# Shaping a minibinder around a loop phenylalanine

A phenylalanine in a target loop met side chains from three helices of the starting minibinder. The target was a T9SS type A sorting domain-containing protein from Chitinophagaceae. Structures and outcomes here were computed, so every effect on binding is a prediction.

Target sequence: MKYFYKILLLFFVFCCINANSYASNDGVFPDKIIRLVQCYPNPAVASINFEIPIQTEKSYILSIYNFIGKKVDEMRLNNGRTTVQLDNYFRGLYVYQVRDKQGELIESGKFQVIR

Starting binder: SKEEIVKRFKELKEDNQGLDEDDLNEVKEELKKVKSVEGRRKLLYAMVRSRMKEKGLSDEDFDNNPDSFESVEILFDYLQLELDQ

In silico complex, binder last:
Amino acid sequence: MKYFYKILLLFFVFCCINANSYASNDGVFPDKIIRLVQCYPNPAVASINFEIPIQTEKSYILSIYNFIGKKVDEMRLNNGRTTVQLDNYFRGLYVYQVRDKQGELIESGKFQVIR
Amino acid sequence: SKEEIVKRFKELKEDNQGLDEDDLNEVKEELKKVKSVEGRRKLLYAMVRSRMKEKGLSDEDFDNNPDSFESVEILFDYLQLELDQ
């Protein structure tokens, strides 16, 4: 019965390879999965942090865009936490983009300002 | 009221980096091409959504953030005032 061995191998392989299941997405946003930058608090009131938790010597450029897609801030990010004061931000949704020094888009995200 | 619309727009604009004259004129000229008030409102929402998607926002992100609607409505009310000559 040469097919019994093959059926047994298929069953064993099936049990071993289902580990590549997709990450659960039950939260509002998957903010912890494979991200260079962590953005908190969200929503934010007075200030917001952009943190690169991994150790790296690379620096990046953070750009922040308002609800009509206009850039309202730009700054450098290094390893660790960078704090942005929101004194002149109107309440609402903002988009950020993180680029390397060559201008390549690495990551984007969003945050909300509330008063 | 007209005074309230202008006041809310000034608050939106006073974020120093939000809205300059060129941005406002560009949007206003596009809205001018549409005659109905509701048509203009839908167009403004589509323009905002398109610009935000270009920066990486999804349709769900925009739809799930009611404060995004507030800023769009403030801008719309002001521009509609200027177009309602």
């Amino acid at each position: 019965m040469k097919y019994f061995y093959k059926i047994l191998l298929l069953f064993f392989v099936f049990c071993c390879i289902n580990a590549n299941s997709y990450a659960s997405n039950d939260g509002v946003f998957p903010d912890k999965i494979i991200r260079l930058v962590q953005c908190y608090p969200n929503p934010a009131v007075a200030s917001i942090n952009f943190e690169i938790p991994i150790q790296t010597e690379k620096s990046y450029i953070l750009s922040i865009y308002n609800f009509i897609g206009k850039k309202v801030d730009e700054m450098r990010l290094n390893n660790g936490r960078t704090t942005v004061q929101l004194d002149n931000y109107f309440r609402g949704l903002y988009v950020y983009q993180v680029r390397d020094k060559q201008g390549e888009l690495i990551e984007s995200g969003k945050f909300q300002v509330i008063r | 009221s007209k005074e309230e619309i202008v006041k809310r727009f000034k608050e939106l604009k006073e974020d120093n980096q939000g809205l300059d004259e060129d941005d406002l004129n560009e949007v206003k000229e596009e809205l001018k091409k549409v005659k109905s008030v509701e048509g203009r409102r839908k167009l403004l929402y589509a323009m905002v959504r398109s610009r935000m998607k270009e920066k990486g926002l999804s349709d769900e992100d925009f739809d799930n953030n009611p404060d995004s609607f507030e800023s769009v409505e403030i801008l719309f009310d002001y521009l509609q005032l200027e177009l309602d000559q």

Residues written with a letter and number, like that phenylalanine, F67, belong to the target; numbered positions belong to the binder. Each variant was compared with the parent sequence, the best design so far, and carried forward only if it improved on it.

## D to K at position 15, Y to R at position 45

The aspartate had packed on Y89; the tyrosine had no steady contact. The variant came out ahead in the prediction and became the parent sequence. Lysine hydrogen-bonded to the D87 backbone and lay against N88, Y89 and F90, while arginine stayed unengaged. Lysine's reach may have outweighed repulsion from nearby R115.

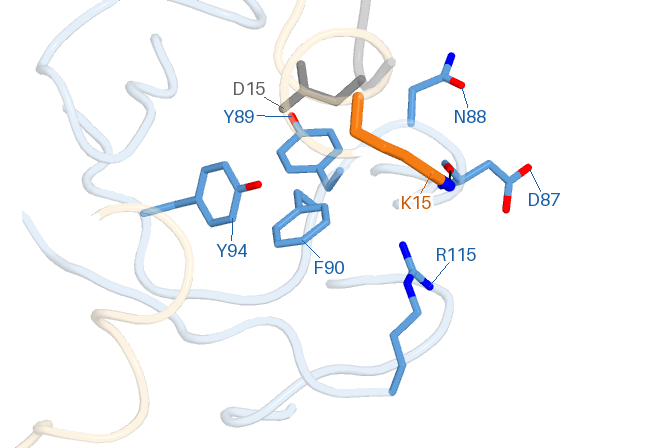
D to K at position 15 near D87, Y89 and F90, with the old side chain gray, the new orange and target residues blue. The close-ups each come from a single predicted structure, whose polar contacts are dashed; a bond that most other predictions lack is treated as absent in the text.

## K to N at position 55, S to F at position 71

Lysine had touched Y65, G69 and V95, with a backbone hydrogen bond to Q97; serine had touched F67. The modelled interaction got much weaker. Asparagine bonded to the N66 backbone but lost Y65 and Q97. Phenylalanine added I68, and its bulk may explain why the binder shifted.

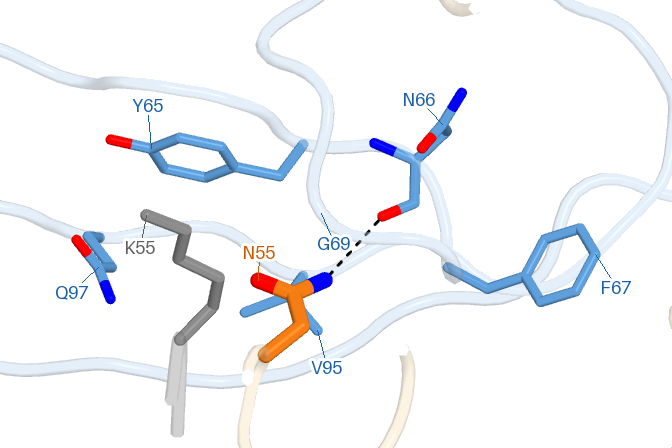
K to N at position 55, near Y65, N66 and Q97.

## I to F at position 74, L to F at position 75

Isoleucine had rested on F90 and leucine on F67. Together the mutations were predicted to be very harmful. Position 74 lost contact, while 75 spanned F67 and I68. Position 12 lost F67 and position 15 its D87 bond, suggesting the rings displaced helix 1.

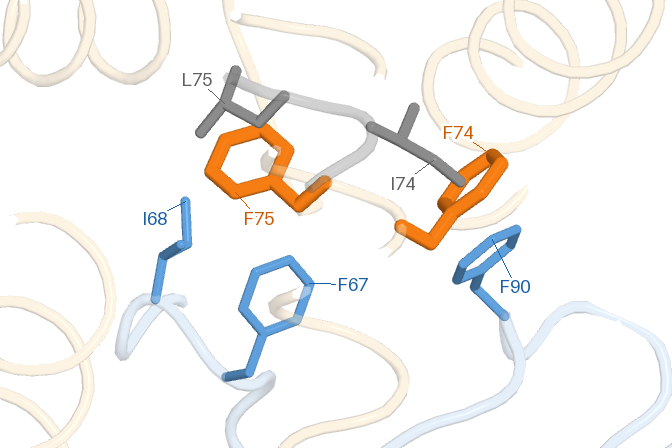
Both phenylalanine mutations, with F67, I68 and F90.

## K to L at position 55, L to E at position 57

Lysine had lain across Y65, G69 and V95, and leucine across L93, V95 and K110. This variant fell far behind in the prediction. The new leucine kept lysine's contacts; glutamate formed a salt bridge with K110 but lost L93. Placing charge against a nonpolar strand surface may have been costly.

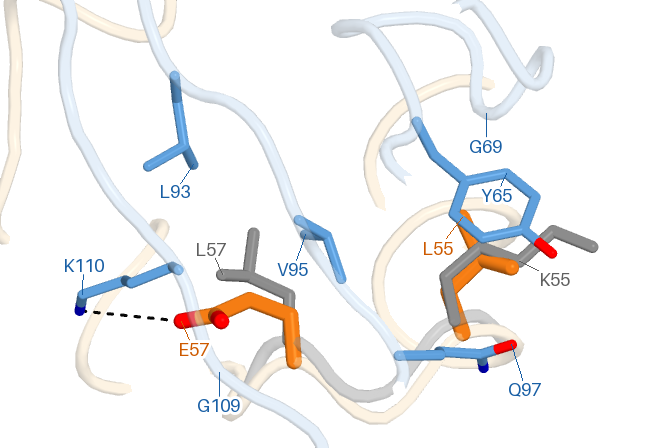
The mutations at positions 55 and 57, near Y65, L93, V95 and K110.

## K to E at position 15, L to A at position 19

Lysine had bonded to the D87 backbone, and leucine had covered I68. The pair was predicted to be severely harmful, and no reliable binding arrangement emerged. Glutamate cannot donate that hydrogen bond and alanine offers little packing surface, so either could have contributed.

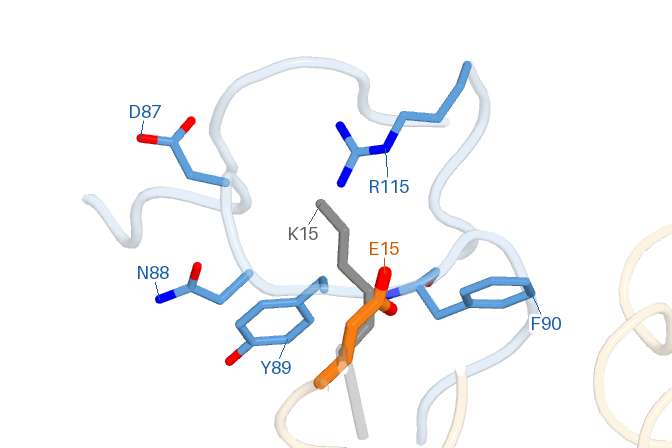
K to E at position 15, with D87, Y89 and F90.

## M to D at position 52, V to M at position 72

Methionine had packed on N66, F67 and V95, and valine on F67. The modelled interaction weakened sharply. The new methionine kept F67, but aspartate found no steady partner, probably being too short and charged for this largely nonpolar patch.

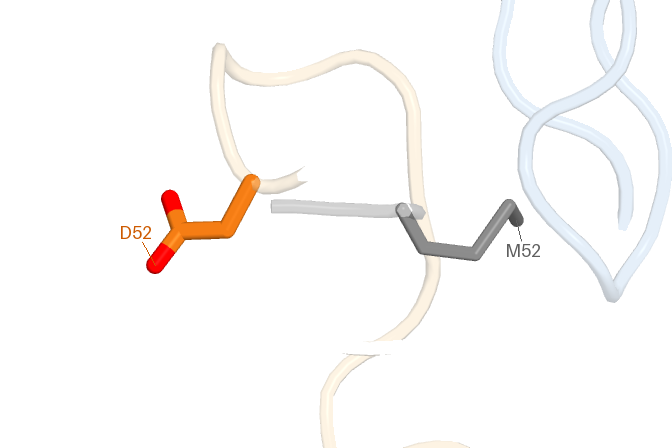
M to D at position 52, with the old binder overlaid on the new pose.

## V to I at position 48, S to T at position 68

Valine had touched F67 and serine L93. Predicted to be helpful, both mutations entered the parent sequence. Isoleucine reached F67 and I68, while threonine only grazed L93. Position 52 gained I68 and position 65 bonded to Q112, so modest extra bulk may have improved the fit.

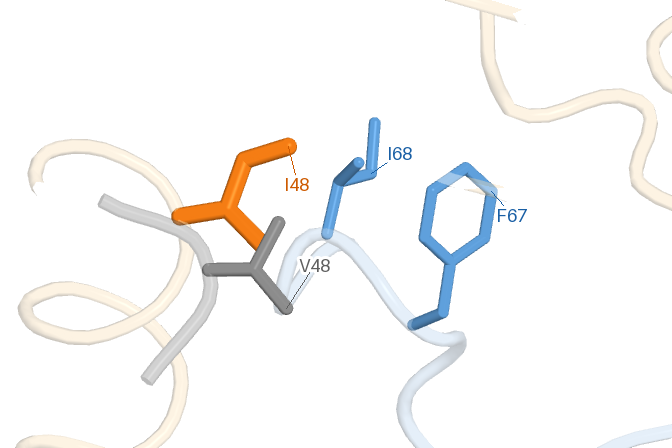
V to I at position 48, beside F67 and I68.

## N to Q at position 16, D to G at position 61

Asparagine had brushed N66, F67, F90 and Y94; aspartate had formed a salt bridge with K110. The variant came out far behind in the prediction. Glutamine gained hydrogen bonds to N66 and Y94, but glycine gave up the bridge and may have loosened helix 4.

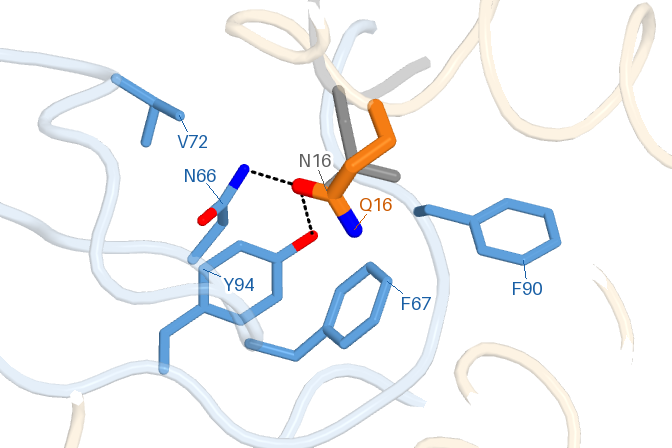
N to Q at position 16, near N66, F67 and Y94.

## D to E at position 67, S to Y at position 71

Aspartate had paired with R91, touched G92 and bonded to Q112; serine had met F67. The modelled interaction became far weaker. Glutamate lost both polar links, and tyrosine added I68. The binder shifted again, suggesting little room for a ring at position 71.

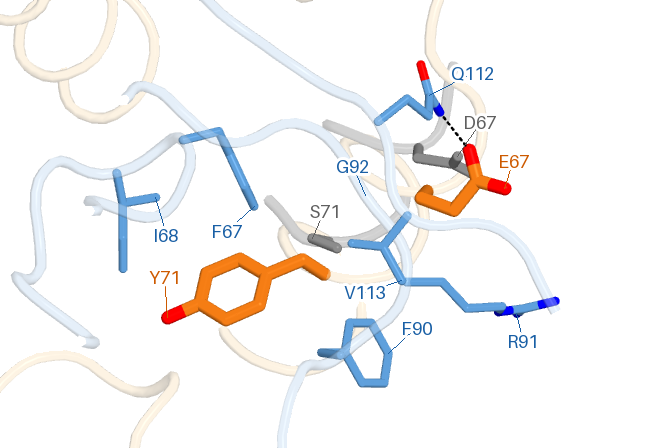
The mutations at positions 67 and 71, with F67, I68, R91 and Q112.

## L to M at position 19, D to P at position 23

Leucine had packed on I68, and aspartate had paired with K70. The mutations were predicted to be harmful. Methionine added F67, but proline lost the salt bridge and may have disturbed helix 2.

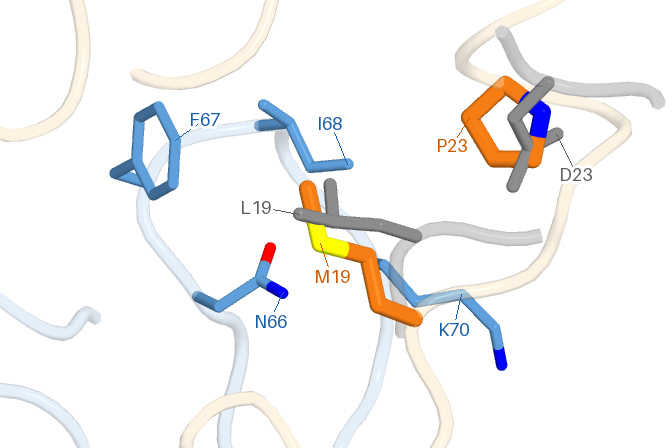
The mutations at positions 19 and 23 near F67, I68 and K70, with the old binder overlaid on the new pose.

## K to M at position 15, D to M at position 61

Lysine had bonded to the D87 backbone and aspartate had paired with K110. The prediction put this variant far behind. The methionines kept packing, on Y89 and F90 and on K110 respectively. Both original polar links vanished, and a new backbone bond to F90 apparently could not compensate.

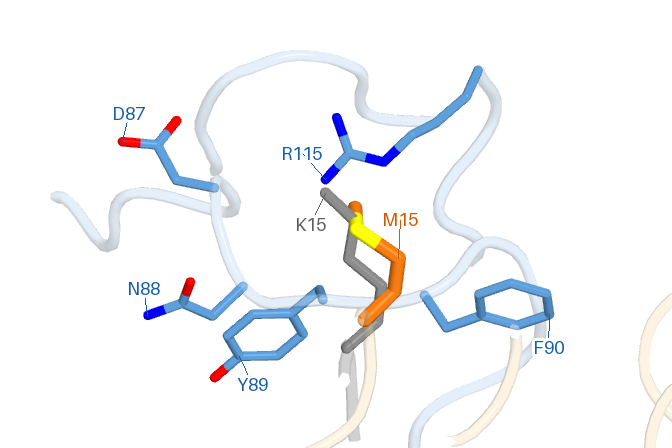
K to M at position 15, near D87, Y89 and F90.

## N to S at position 16, D to Q at position 67

Asparagine had made only glancing contacts, whereas aspartate had engaged R91, G92 and Q112. The modelled interaction got weaker. Serine remained marginal and glutamine kept only the Q112 bond, making the lost R91 salt bridge a plausible cause.

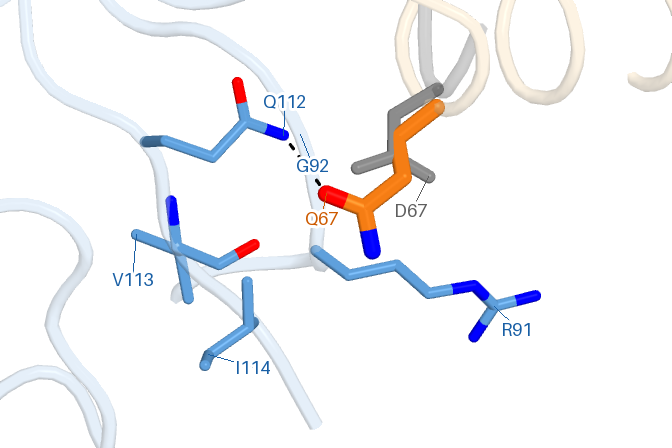
D to Q at position 67, with R91, G92 and Q112.

## E to W at position 11, D to K at position 61

Glutamate had touched F90, and aspartate had paired with K110. A strongly harmful effect was predicted. Tryptophan kept F90, but lysine made no steady contact, probably repelled by K110. Every variant removing this aspartate fared badly, though each carried a second mutation.

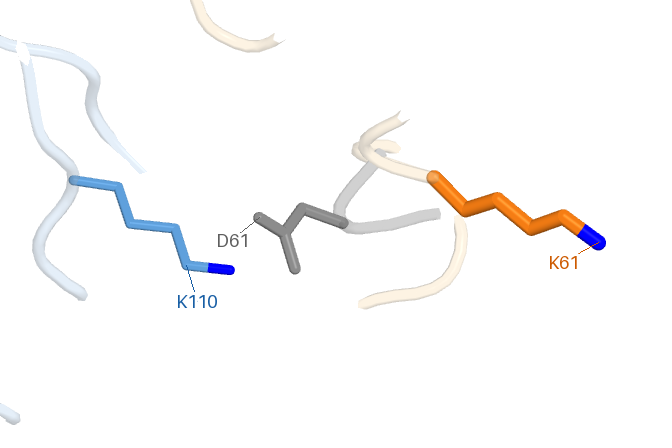
D to K at position 61, with K110.

## R to K at position 49, E to K at position 82

Neither original residue had steadily touched the target. The variant came out ahead in the prediction and became the parent sequence. Neither lysine made steady contact either. Elsewhere, position 17 gained N66 and V72 while position 20 lost its K70 salt bridge; the contacts did not clearly explain the gain.

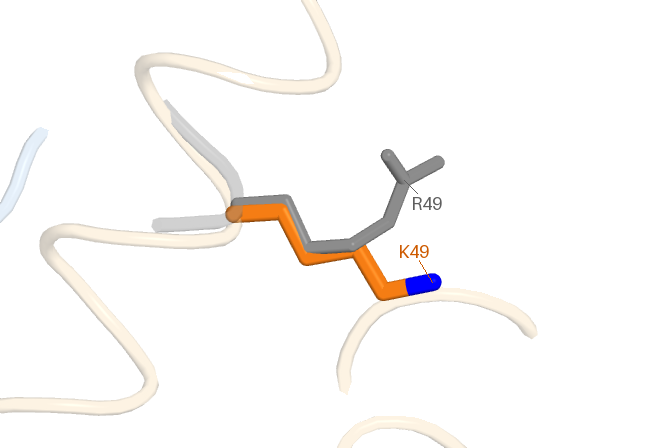
R to K at position 49, with no target residue close enough to draw.

## Q to I at position 17, R to Y at position 51

Glutamine had touched V72 and made a backbone bond to N66; arginine had bonded to the I68 backbone. The modelled interaction got considerably weaker. Isoleucine kept the N66 bond but traded V72 for F67, and tyrosine merely packed on I68. Losing arginine's bond, along with the R91 bridge at position 67, may have mattered.

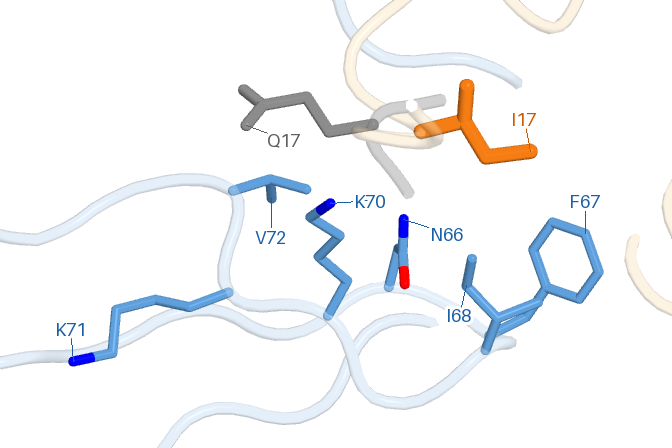
Q to I at position 17, near N66, F67 and V72.

## Q to M at position 17, N to T at position 65

Glutamine had engaged N66 and V72; asparagine had touched L93 and bonded to Q112. This pair landed far behind in the prediction. Methionine also traded V72 for F67, and threonine kept L93 but lost Q112. Both sites may suit an amide better.

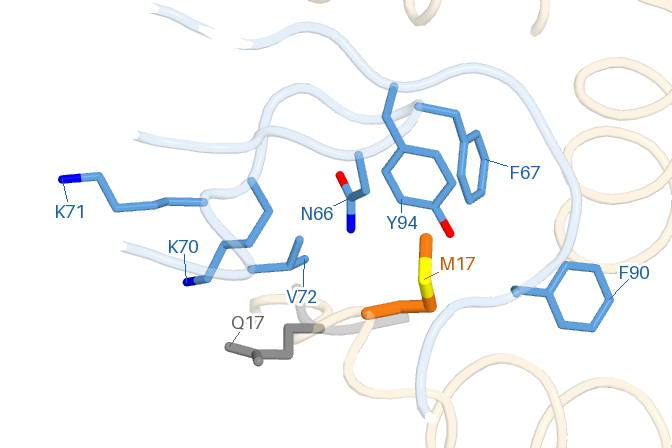
Q to M at position 17, with N66, F67 and V72.

## The final design

The best design combined the mutations retained at positions 15, 45, 48, 49, 68 and 82. It came out far ahead of the start in the prediction, with a confidently modelled interface.

Final binder: SKEEIVKRFKELKEKNQGLDEDDLNEVKEELKKVKSVEGRRKLLRAMIKSRMKEKGLSDEDFDNNPDTFESVEILFDYLQLKLDQ

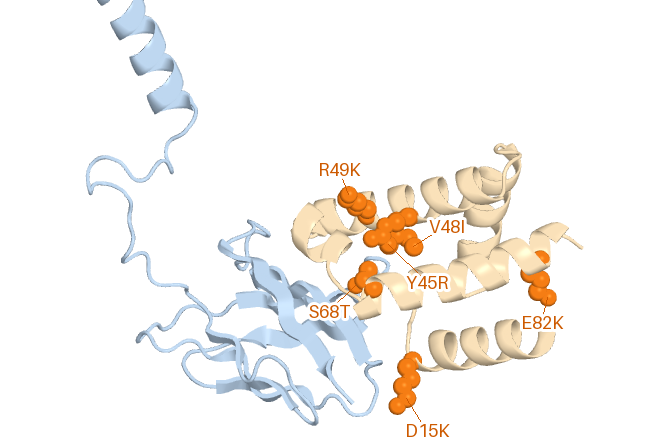
The final complex, with the target pale blue, the binder pale orange and mutated side chains as orange spheres.

## What this target wants

The predictions favored nonpolar cover over F67, I68 and the L93–V95 strand: leucine at positions 12, 19 and 57, isoleucine at 48, methionine at 52 and valine at 72, with a small serine at 71.

Around that core they favored lysine at 15 for the D87 backbone, arginine at 51 for the I68 backbone, lysine at 55 along Y65, and amides at 17 and 65. Aspartates at 61 and 67 suited K110 and R91.

Because mutations came in pairs, individual preferences remain inferences. The predictions argued against aromatic rings at 71, 74 and 75, acids at 52 and 57, and trading the established polar links for extra packing.